Student: A tyrosine sits among the glutamates at this site on ArsR, an archaeal arsenical resistance operon repressor.

The target is: MTQKSVSDLRIKILSALSDPTRLELLEYLSGGERCVCEILPAFQRSQSTISKHLNILYEADILERKIDGKRTVYRIKDPQVFDLIRTVDSLALKQISQLAEAGRILEKSLYNRS

The starting minibinder, 88 residues long, is: MTQLEFVRELIRIGRELHRHKNDPRRFKEALDELFRLRQQLAAVFPSEEKRELIKTLFRMFVLSSRVGDDEDFNAALAVAQVLERAAQ

Computed backbone of the complex, before any changes:
């Protein structure tokens, strides 16, 4: 019997988010629910790969799913997950912005030496 | 598709996501455009570092529109415009 704690759930959520394809899936689903039939052609990955990623997000309780006739439909369970991803991306973007600005200043210096 | 054309499309779509953040149908349509553009990323940008930056910008445009933070949108736009200038 597996004991659940807040720490275990926190790690499970972070682990589920630690993958580029899963982050892309969440971006795609940010506009509302989508059937697997829409998801598969939007990603240049195999069906088995996408299904594994969707299941990881579902098992982490980040996605909900339902059967609608013959279709499986996924949706974001709690949009608060986007606040977490946004914060991580904002931190990464600030680092990238600092590097890009330094590169622009250096390029201007090299250009003016000609 | 050139790198400049790609970045200009990314900026246009980023603005559409922001403009339509409260219109689910149009937001979803802009997401579809973004993911179609994303499929061209590897062919247009051979640098892995640049591709990862662009993927981060995709996510920043999407999520800034979902949580309604104009500052994050403006930051993503500013970085995208640096890439646009570099591609000219």
């Amino acid at each position: 019997m597996t004991q659940k704690s807040v720490s275990d759930l926190r790690i499970k959520i972070l682990s589920a988010l630690s993958d580029p394809t899963r982050l892309e899936l969440l971006e795609y689903l940010s506009g509302g629910e989508r059937c697997v039939c829409e998801i598969l052609p939007a990603f240049q990955r195999s069906q088995s790969t996408i299904s594994k990623h969707l299941n990881i997000l579902y098992e982490a309780d980040i996605l909900e799913r339902k059967i609608d006739g013959k279709r499986t439909v996924y949706r974001i369970k709690d949009p608060q997950v986007f606040d977490l991803i946004r914060t991580v991306d904002s931190l990464a973007l600030k680092q990238i912005s600092q590097l890009a600005e330094a590169g622009r200043i250096l390029e201007k210096s090299l250009y003016n030496r000609s | 598709m050139t790198q400049l054309e790609f970045v200009r499309e990314l900026i246009r779509i980023g603005r559409e996501l922001h403009r339509h953040k409260n219109d689910p149908r149009r937001f979803k349509e802009a997401l579809d455009e973004l993911f179609r553009l994303r499929q061209q990323l590897a062919a247009v940008f051979p640098s892995e570092e640049k591709r990862e930056l662009i993927k981060t910008l995709f996510r920043m445009f999407v999520l800034s529109s979902r949580v309604g933070d104009d500052e994050d949108f403006n930051a993503a736009l500013a970085v995208a415009q640096v890439l646009e200038r570099a591609a000219q």

How are its variants judged?

Tutor: Every structure and outcome here is computed, and none is measured. Substitutions are in the binder, and each variant is compared with the reference, the best design so far.

Student: Leu57, in helix 3, has no steady target contact. With Leu57→Ile, is binding tightened or loosened?

Tutor: Neither, by prediction, so the start remains the reference. Isoleucine also finds no lasting partner, which may explain the indifference.

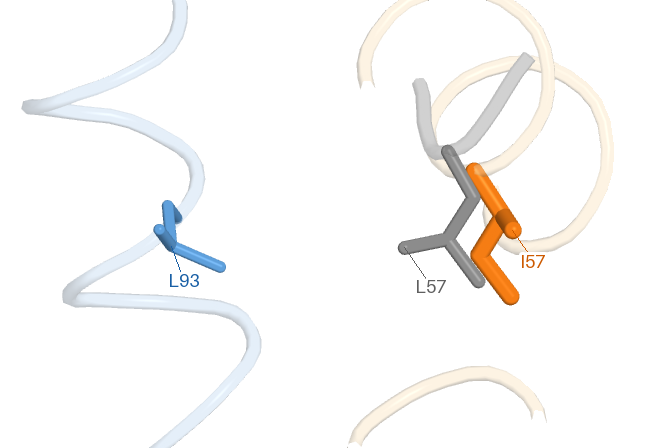
Leu57→Ile near target Leu93, with the old side chain gray, the new one orange and target residues blue. Each close-up shows one of several predicted models, with close polar atoms joined by dashes; the description keeps to bonds found in a majority of the models.

Student: Phe27 rests on target Gly31, Asp32 pairs with target Arg34, and Leu53 meets target Ile96. Would Phe27→Ser, Asp32→Glu and Leu53→Tyr together disrupt binding?

Tutor: Yes, predicted binding suffers. Ser27 loses the glycine contact, while Glu32 and Tyr53 keep their partners and Glu32 adds target Tyr28. Losing the ring may matter, but the blame cannot be divided.

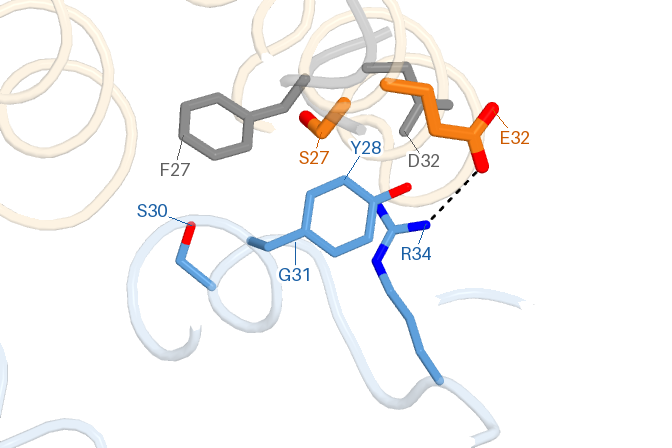
Asp32→Glu and Phe27→Ser with target Tyr28, Gly31 and Arg34.

Student: Does Asp32→Glu alone, at that salt bridge, improve recognition?

Tutor: No, modelled recognition worsens. Glu32 keeps the bridge and hydrogen-bonds to target Tyr28, but binder Lys28 and Gln39 each lose a hydrogen bond to the target's backbone. The extra length perhaps displaces helix 2.

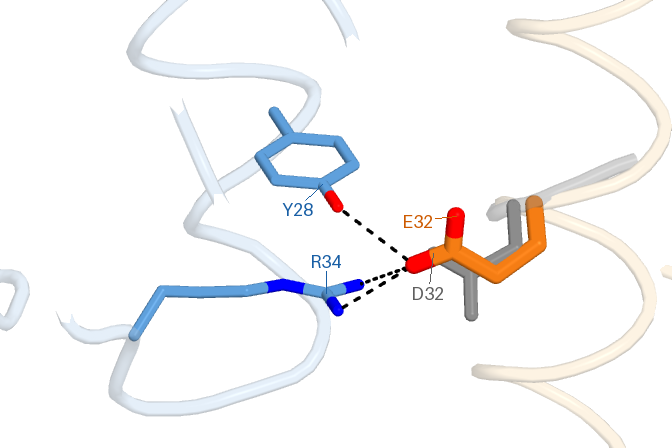
Asp32→Glu with target Tyr28 and Arg34.

Student: Phe35, in helix 2, lies against target Glu24, Glu27, Tyr28 and Phe43. Could Phe35→Leu boost binding?

Tutor: No, it is expected to reduce binding sharply, and no reliable bound arrangement emerges. Leucine probably cannot replace a broad ring against two target aromatics.

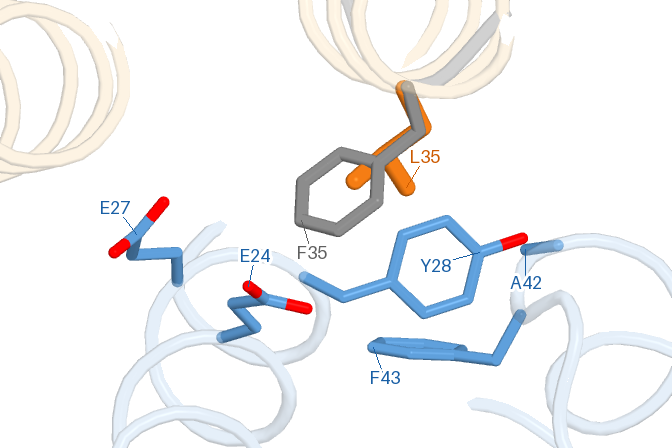
Phe35→Leu, laid onto the reference pose, with target Glu24, Glu27, Tyr28 and Phe43.

Student: Ala75, in helix 4, grazes target Leu93. Does Ala75→Ile improve binding, or is it a liability?

Tutor: Neither; it is predicted to be neutral. Isoleucine still only brushes that leucine, so its bulk apparently adds little interface.

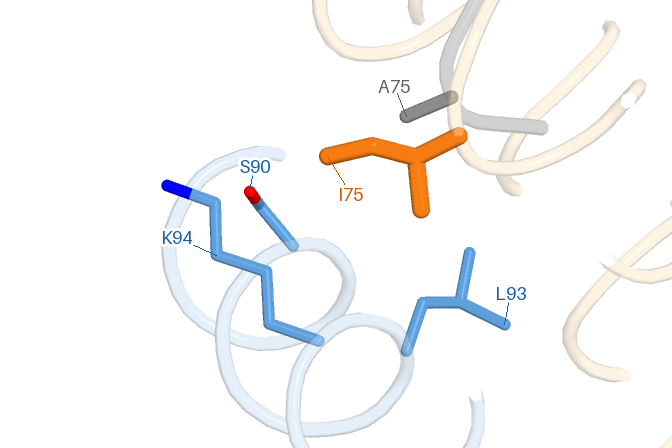
Ala75→Ile with target Ser90, Leu93 and Lys94.

Student: Neighbouring Ala76 also skims target Leu93. Is the Ala76→Leu variant an improvement?

Tutor: No, a computed regression. Leu76 makes no steady target contact, and binder Leu53 leaves target Ile96. The larger side chain may disturb how the binder's helices sit together.

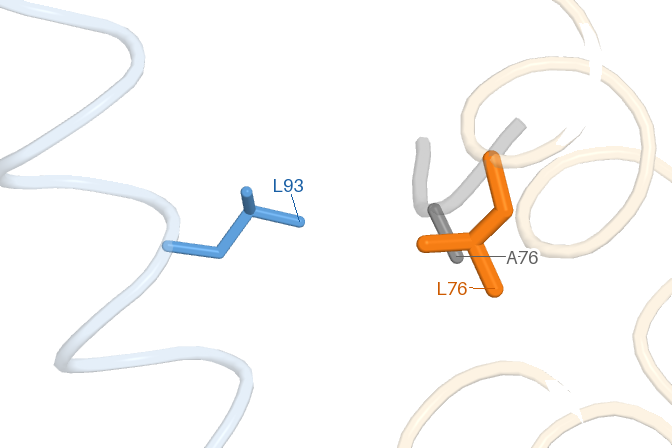
Ala76→Leu with target Leu93.

Student: With Phe27→Glu, replacing the ring on target Gly31, is binding tightened or loosened?

Tutor: Greatly loosened in the prediction, with no dependable placement of the binder. Glycine leaves backbone exposed for a flat ring to cover, and a carboxylate probably suits that surface poorly.

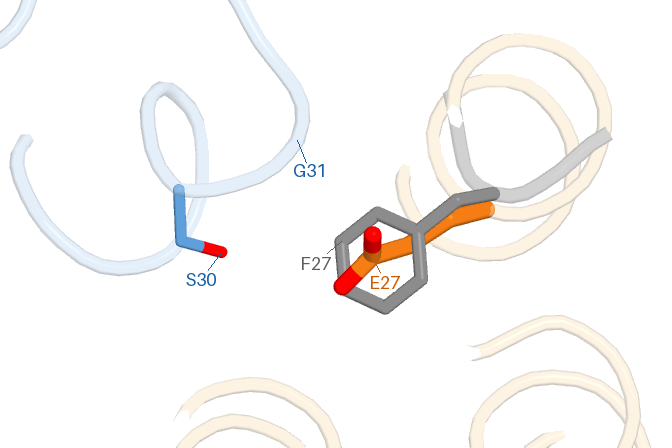
Phe27→Glu with target Ser30 and Gly31.

Student: Val62, in helix 3, leans on target Glu27. Would Val62→Arg disrupt binding?

Tutor: Yes, modelled binding is severely disrupted, leaving the complex uncertain. Despite the opposite charges, arginine may be too large for the space valine fills.

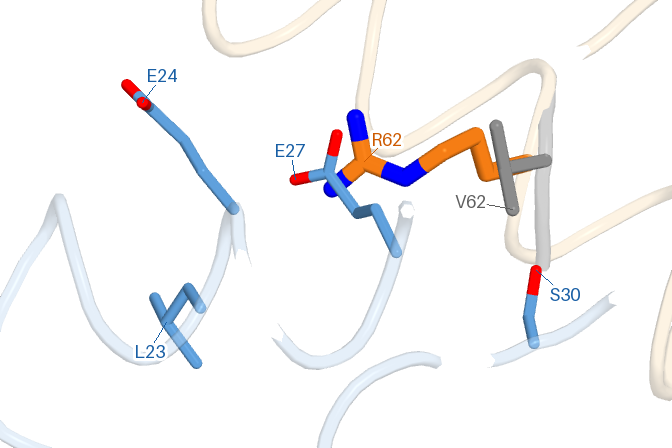
Val62→Arg, laid onto the reference pose, with target Leu23, Glu24, Glu27 and Ser30.

Student: Does Val62→Asn, at the same contact, improve recognition?

Tutor: No, predicted recognition worsens, although Asn62 still touches target Glu27. Both replacements are polar, suggesting that this position prefers a compact hydrophobic group.

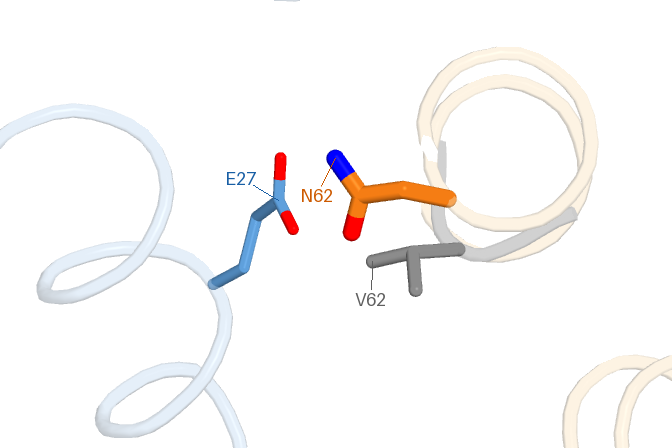
Val62→Asn with target Glu27, the old binder laid onto the new pose.

Student: Could Asp32→Tyr, replacing the partner of target Arg34, boost binding?

Tutor: No, it likely reduces binding, according to the model. The salt bridge disappears, and tyrosine only grazes target Tyr28, Pro41 and Ala42. Taken with glutamate's result, this suggests that both charge and short reach matter.

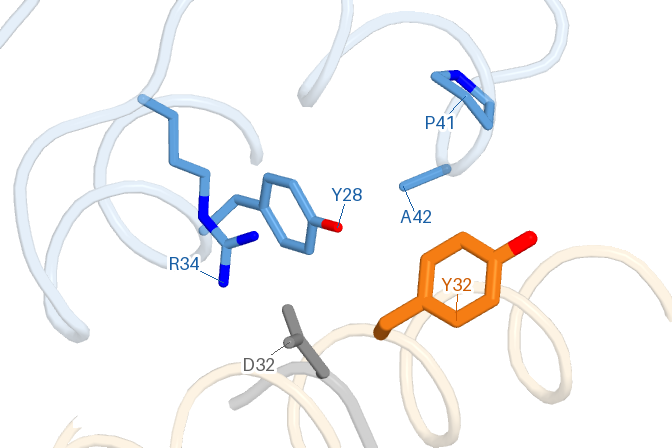
Asp32→Tyr with target Tyr28, Arg34, Pro41 and Ala42.

Student: Asp72, in helix 4, forms a salt bridge with target Arg86. Does Asp72→Leu improve binding, or is it a liability?

Tutor: It's a predicted liability. Leu72 has no steady partner, and binder Leu53 loses target Ile96. Giving up the charge pair is the likely cost.

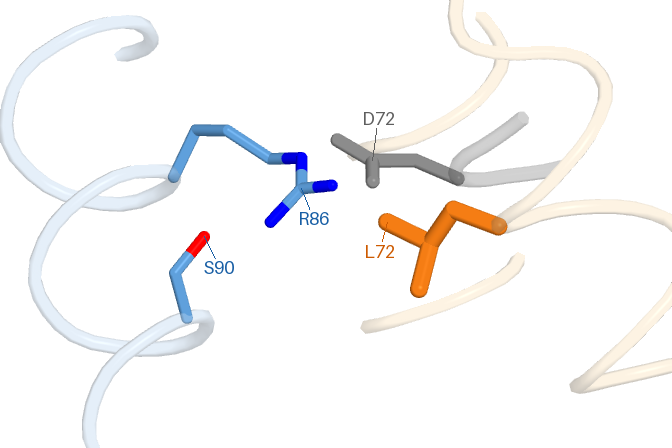
Asp72→Leu with target Arg86 and Ser90.

Student: Asp32 pairs with target Arg34 and Arg38 with target Glu24, while Arg66 hydrogen-bonds to the backbone of target Ser30. Is the variant with Asp32→Gln, Arg38→Tyr and Arg66→Asn an improvement?

Tutor: No, a large computed regression, with no trustworthy pose to inspect. Removing two salt bridges at once may explain it, though no substitution is isolated.

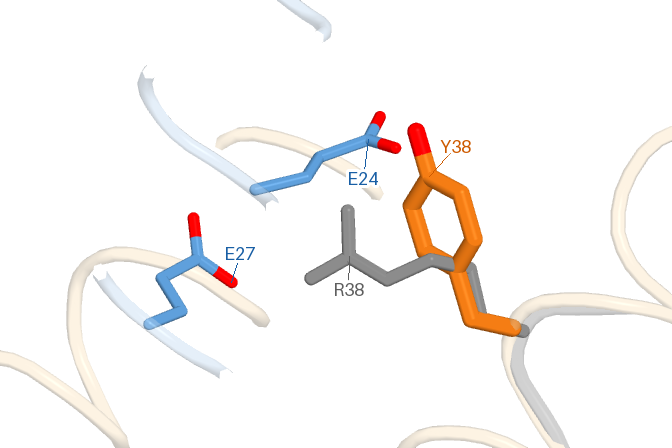
Arg38→Tyr, laid onto the reference pose, with target Glu24 and Glu27.

Student: Phe58, in helix 3, hardly reaches target Glu27. With Phe58→Asn, is binding tightened or loosened?

Tutor: Tightened, by the look of the prediction, and this becomes the reference. Asn58 remains peripheral, but binder Lys55 gains a salt bridge to target Glu24, Gln39 a backbone hydrogen bond to target Gln44, and Asp72 packing against target Arg86. The benefit seems indirect.

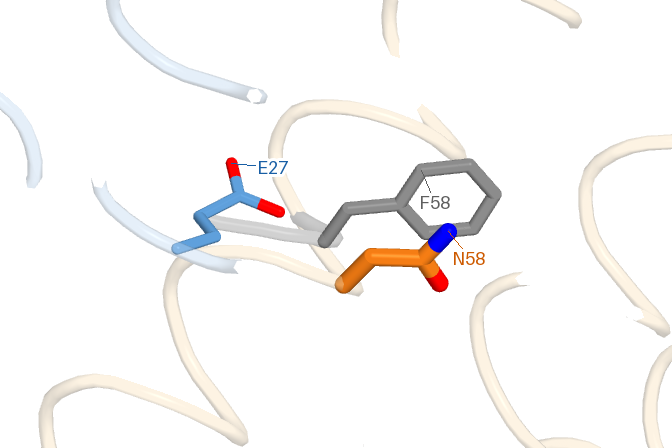
Phe58→Asn with target Glu27.

Student: Asp69, in a binder loop, also pairs with target Arg86. Would Asp69→His disrupt binding?

Tutor: Yes, predicted binding weakens. Histidine lies against the arginine without a salt bridge, so the missing negative charge is a plausible cause.

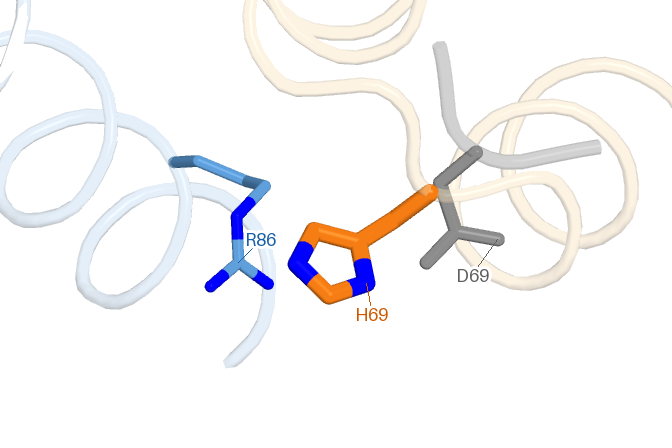
Asp69→His with target Arg86.

Student: Met60, in helix 3, contacts target Asp89 and Leu93. Does Met60→Leu improve recognition?

Tutor: Yes, modelled recognition improves, and Leu60 joins Asn58 in the reference. It keeps both contacts and adds target Ser90, which binder Asp72 now hydrogen-bonds. Binder Leu31 reaches target Tyr28, though Arg38 loses target Glu24. The less flexible leucine may seat the helix better.

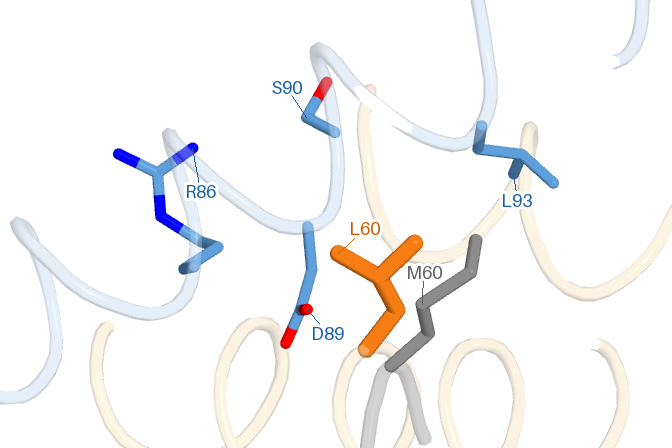
Met60→Leu with target Arg86, Asp89, Ser90 and Leu93.

Student: A turn along, Leu63 nestles among target Phe82, Ile85 and Arg86. Could Leu63→Ala boost binding?

Tutor: No, a steep reduction is expected. Both Ala63 and binder Arg59 lose touch with target Ile85. A lone methyl group probably leaves this hydrophobic patch underfilled.

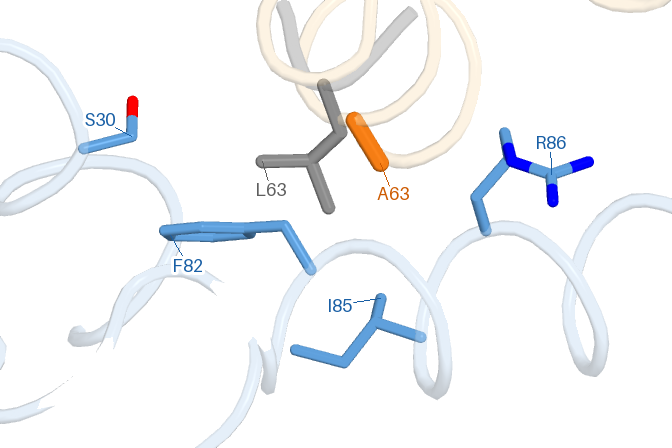
Leu63→Ala with target Phe82, Ile85 and Arg86.

Student: Thr56 touches target Asp89, Val62 target Glu27, and Val79 target Leu93. Does combining Thr56→Trp, Val62→Asn and Val79→Phe improve binding, or is it a liability?

Tutor: It's a major predicted liability. Trp56 shifts to target Ala92 and Ile96, Phe79 to target Ile96 and Ala100, and Asn62 hydrogen-bonds to target Ser30. Binder Leu31, Leu60 and Leu63 each lose a contact. Asn62 is unfavorable alone on the starting design, and the large rings may also wedge the surfaces apart.

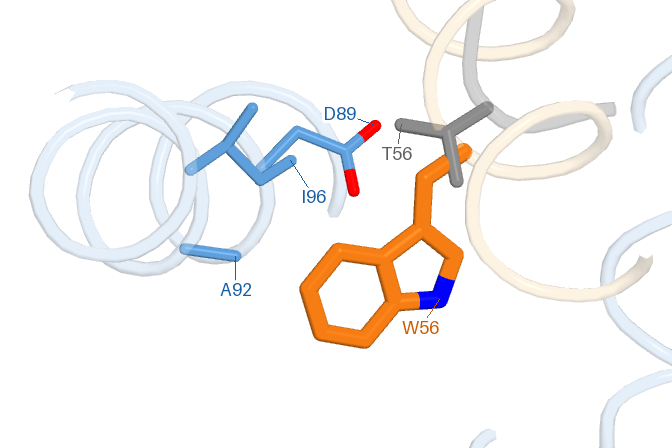
Thr56→Trp with target Asp89, Ala92 and Ile96.

Student: Thr56 meets target Asp89, Arg66 engages target Ser30 and Phe82, and Asp69 pairs with target Arg86. Is the variant with Thr56→Leu, Arg66→Leu and Asp69→His an improvement?

Tutor: Yes, a predicted improvement, and the new reference. Leu56 spans target Asp89, Ala92 and Leu93. Leu66 keeps target Phe82 but gives up the backbone hydrogen bond, and His69 touches target Arg86 without a salt bridge. Since His69 alone is unfavorable on an earlier reference, hydrophobic packing by the leucines may supply the gain, but neither is isolated.

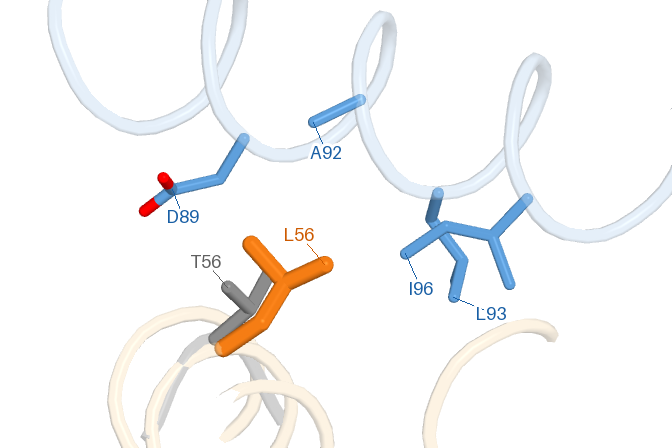
Thr56→Leu with target Asp89, Ala92, Leu93 and Ile96.

Student: Which design comes out best overall?

Tutor: That one, carrying Thr56→Leu, Phe58→Asn, Met60→Leu, Arg66→Leu and Asp69→His. Its predicted binding is far better than the start's, with a confidently modelled interface.

Its sequence is: MTQLEFVRELIRIGRELHRHKNDPRRFKEALDELFRLRQQLAAVFPSEEKRELIKLLNRLFVLSSLVGHDEDFNAALAVAQVLERAAQ

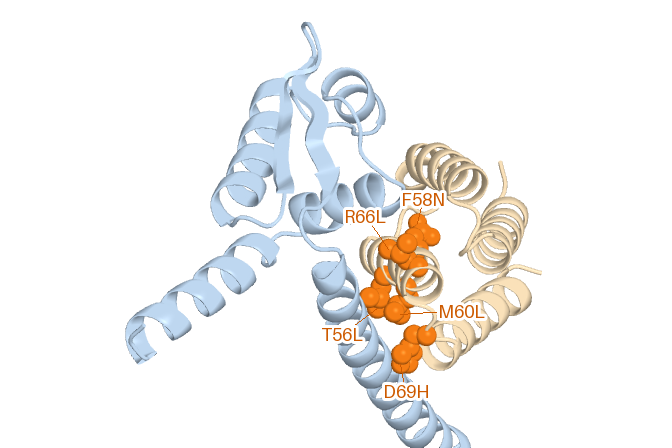
The final complex, target pale blue and binder pale orange, with side chains that differ from the start as orange spheres.

Student: What does this target want from a binder?

Tutor: On helix 2, the predictions favor aromatic rings: Phe27 over target Gly31, and Phe35 against target Tyr28 and Phe43. On helix 3, they favor medium-sized hydrophobic side chains, with leucines at 56, 60, 63 and 66 along the target helix face from Phe82 to Leu93, and compact Val62 against target Glu27. At peripheral position 58, asparagine is preferred to phenylalanine. Around this packing, they favor short acids facing arginines: Asp32 for target Arg34 and Asp72 for target Arg86.

They argue against shrinking binder Phe35 or Leu63, putting polar groups at 27 or 62, lengthening Asp32, enlarging Ala76, or surrendering a salt bridge with nothing to compensate.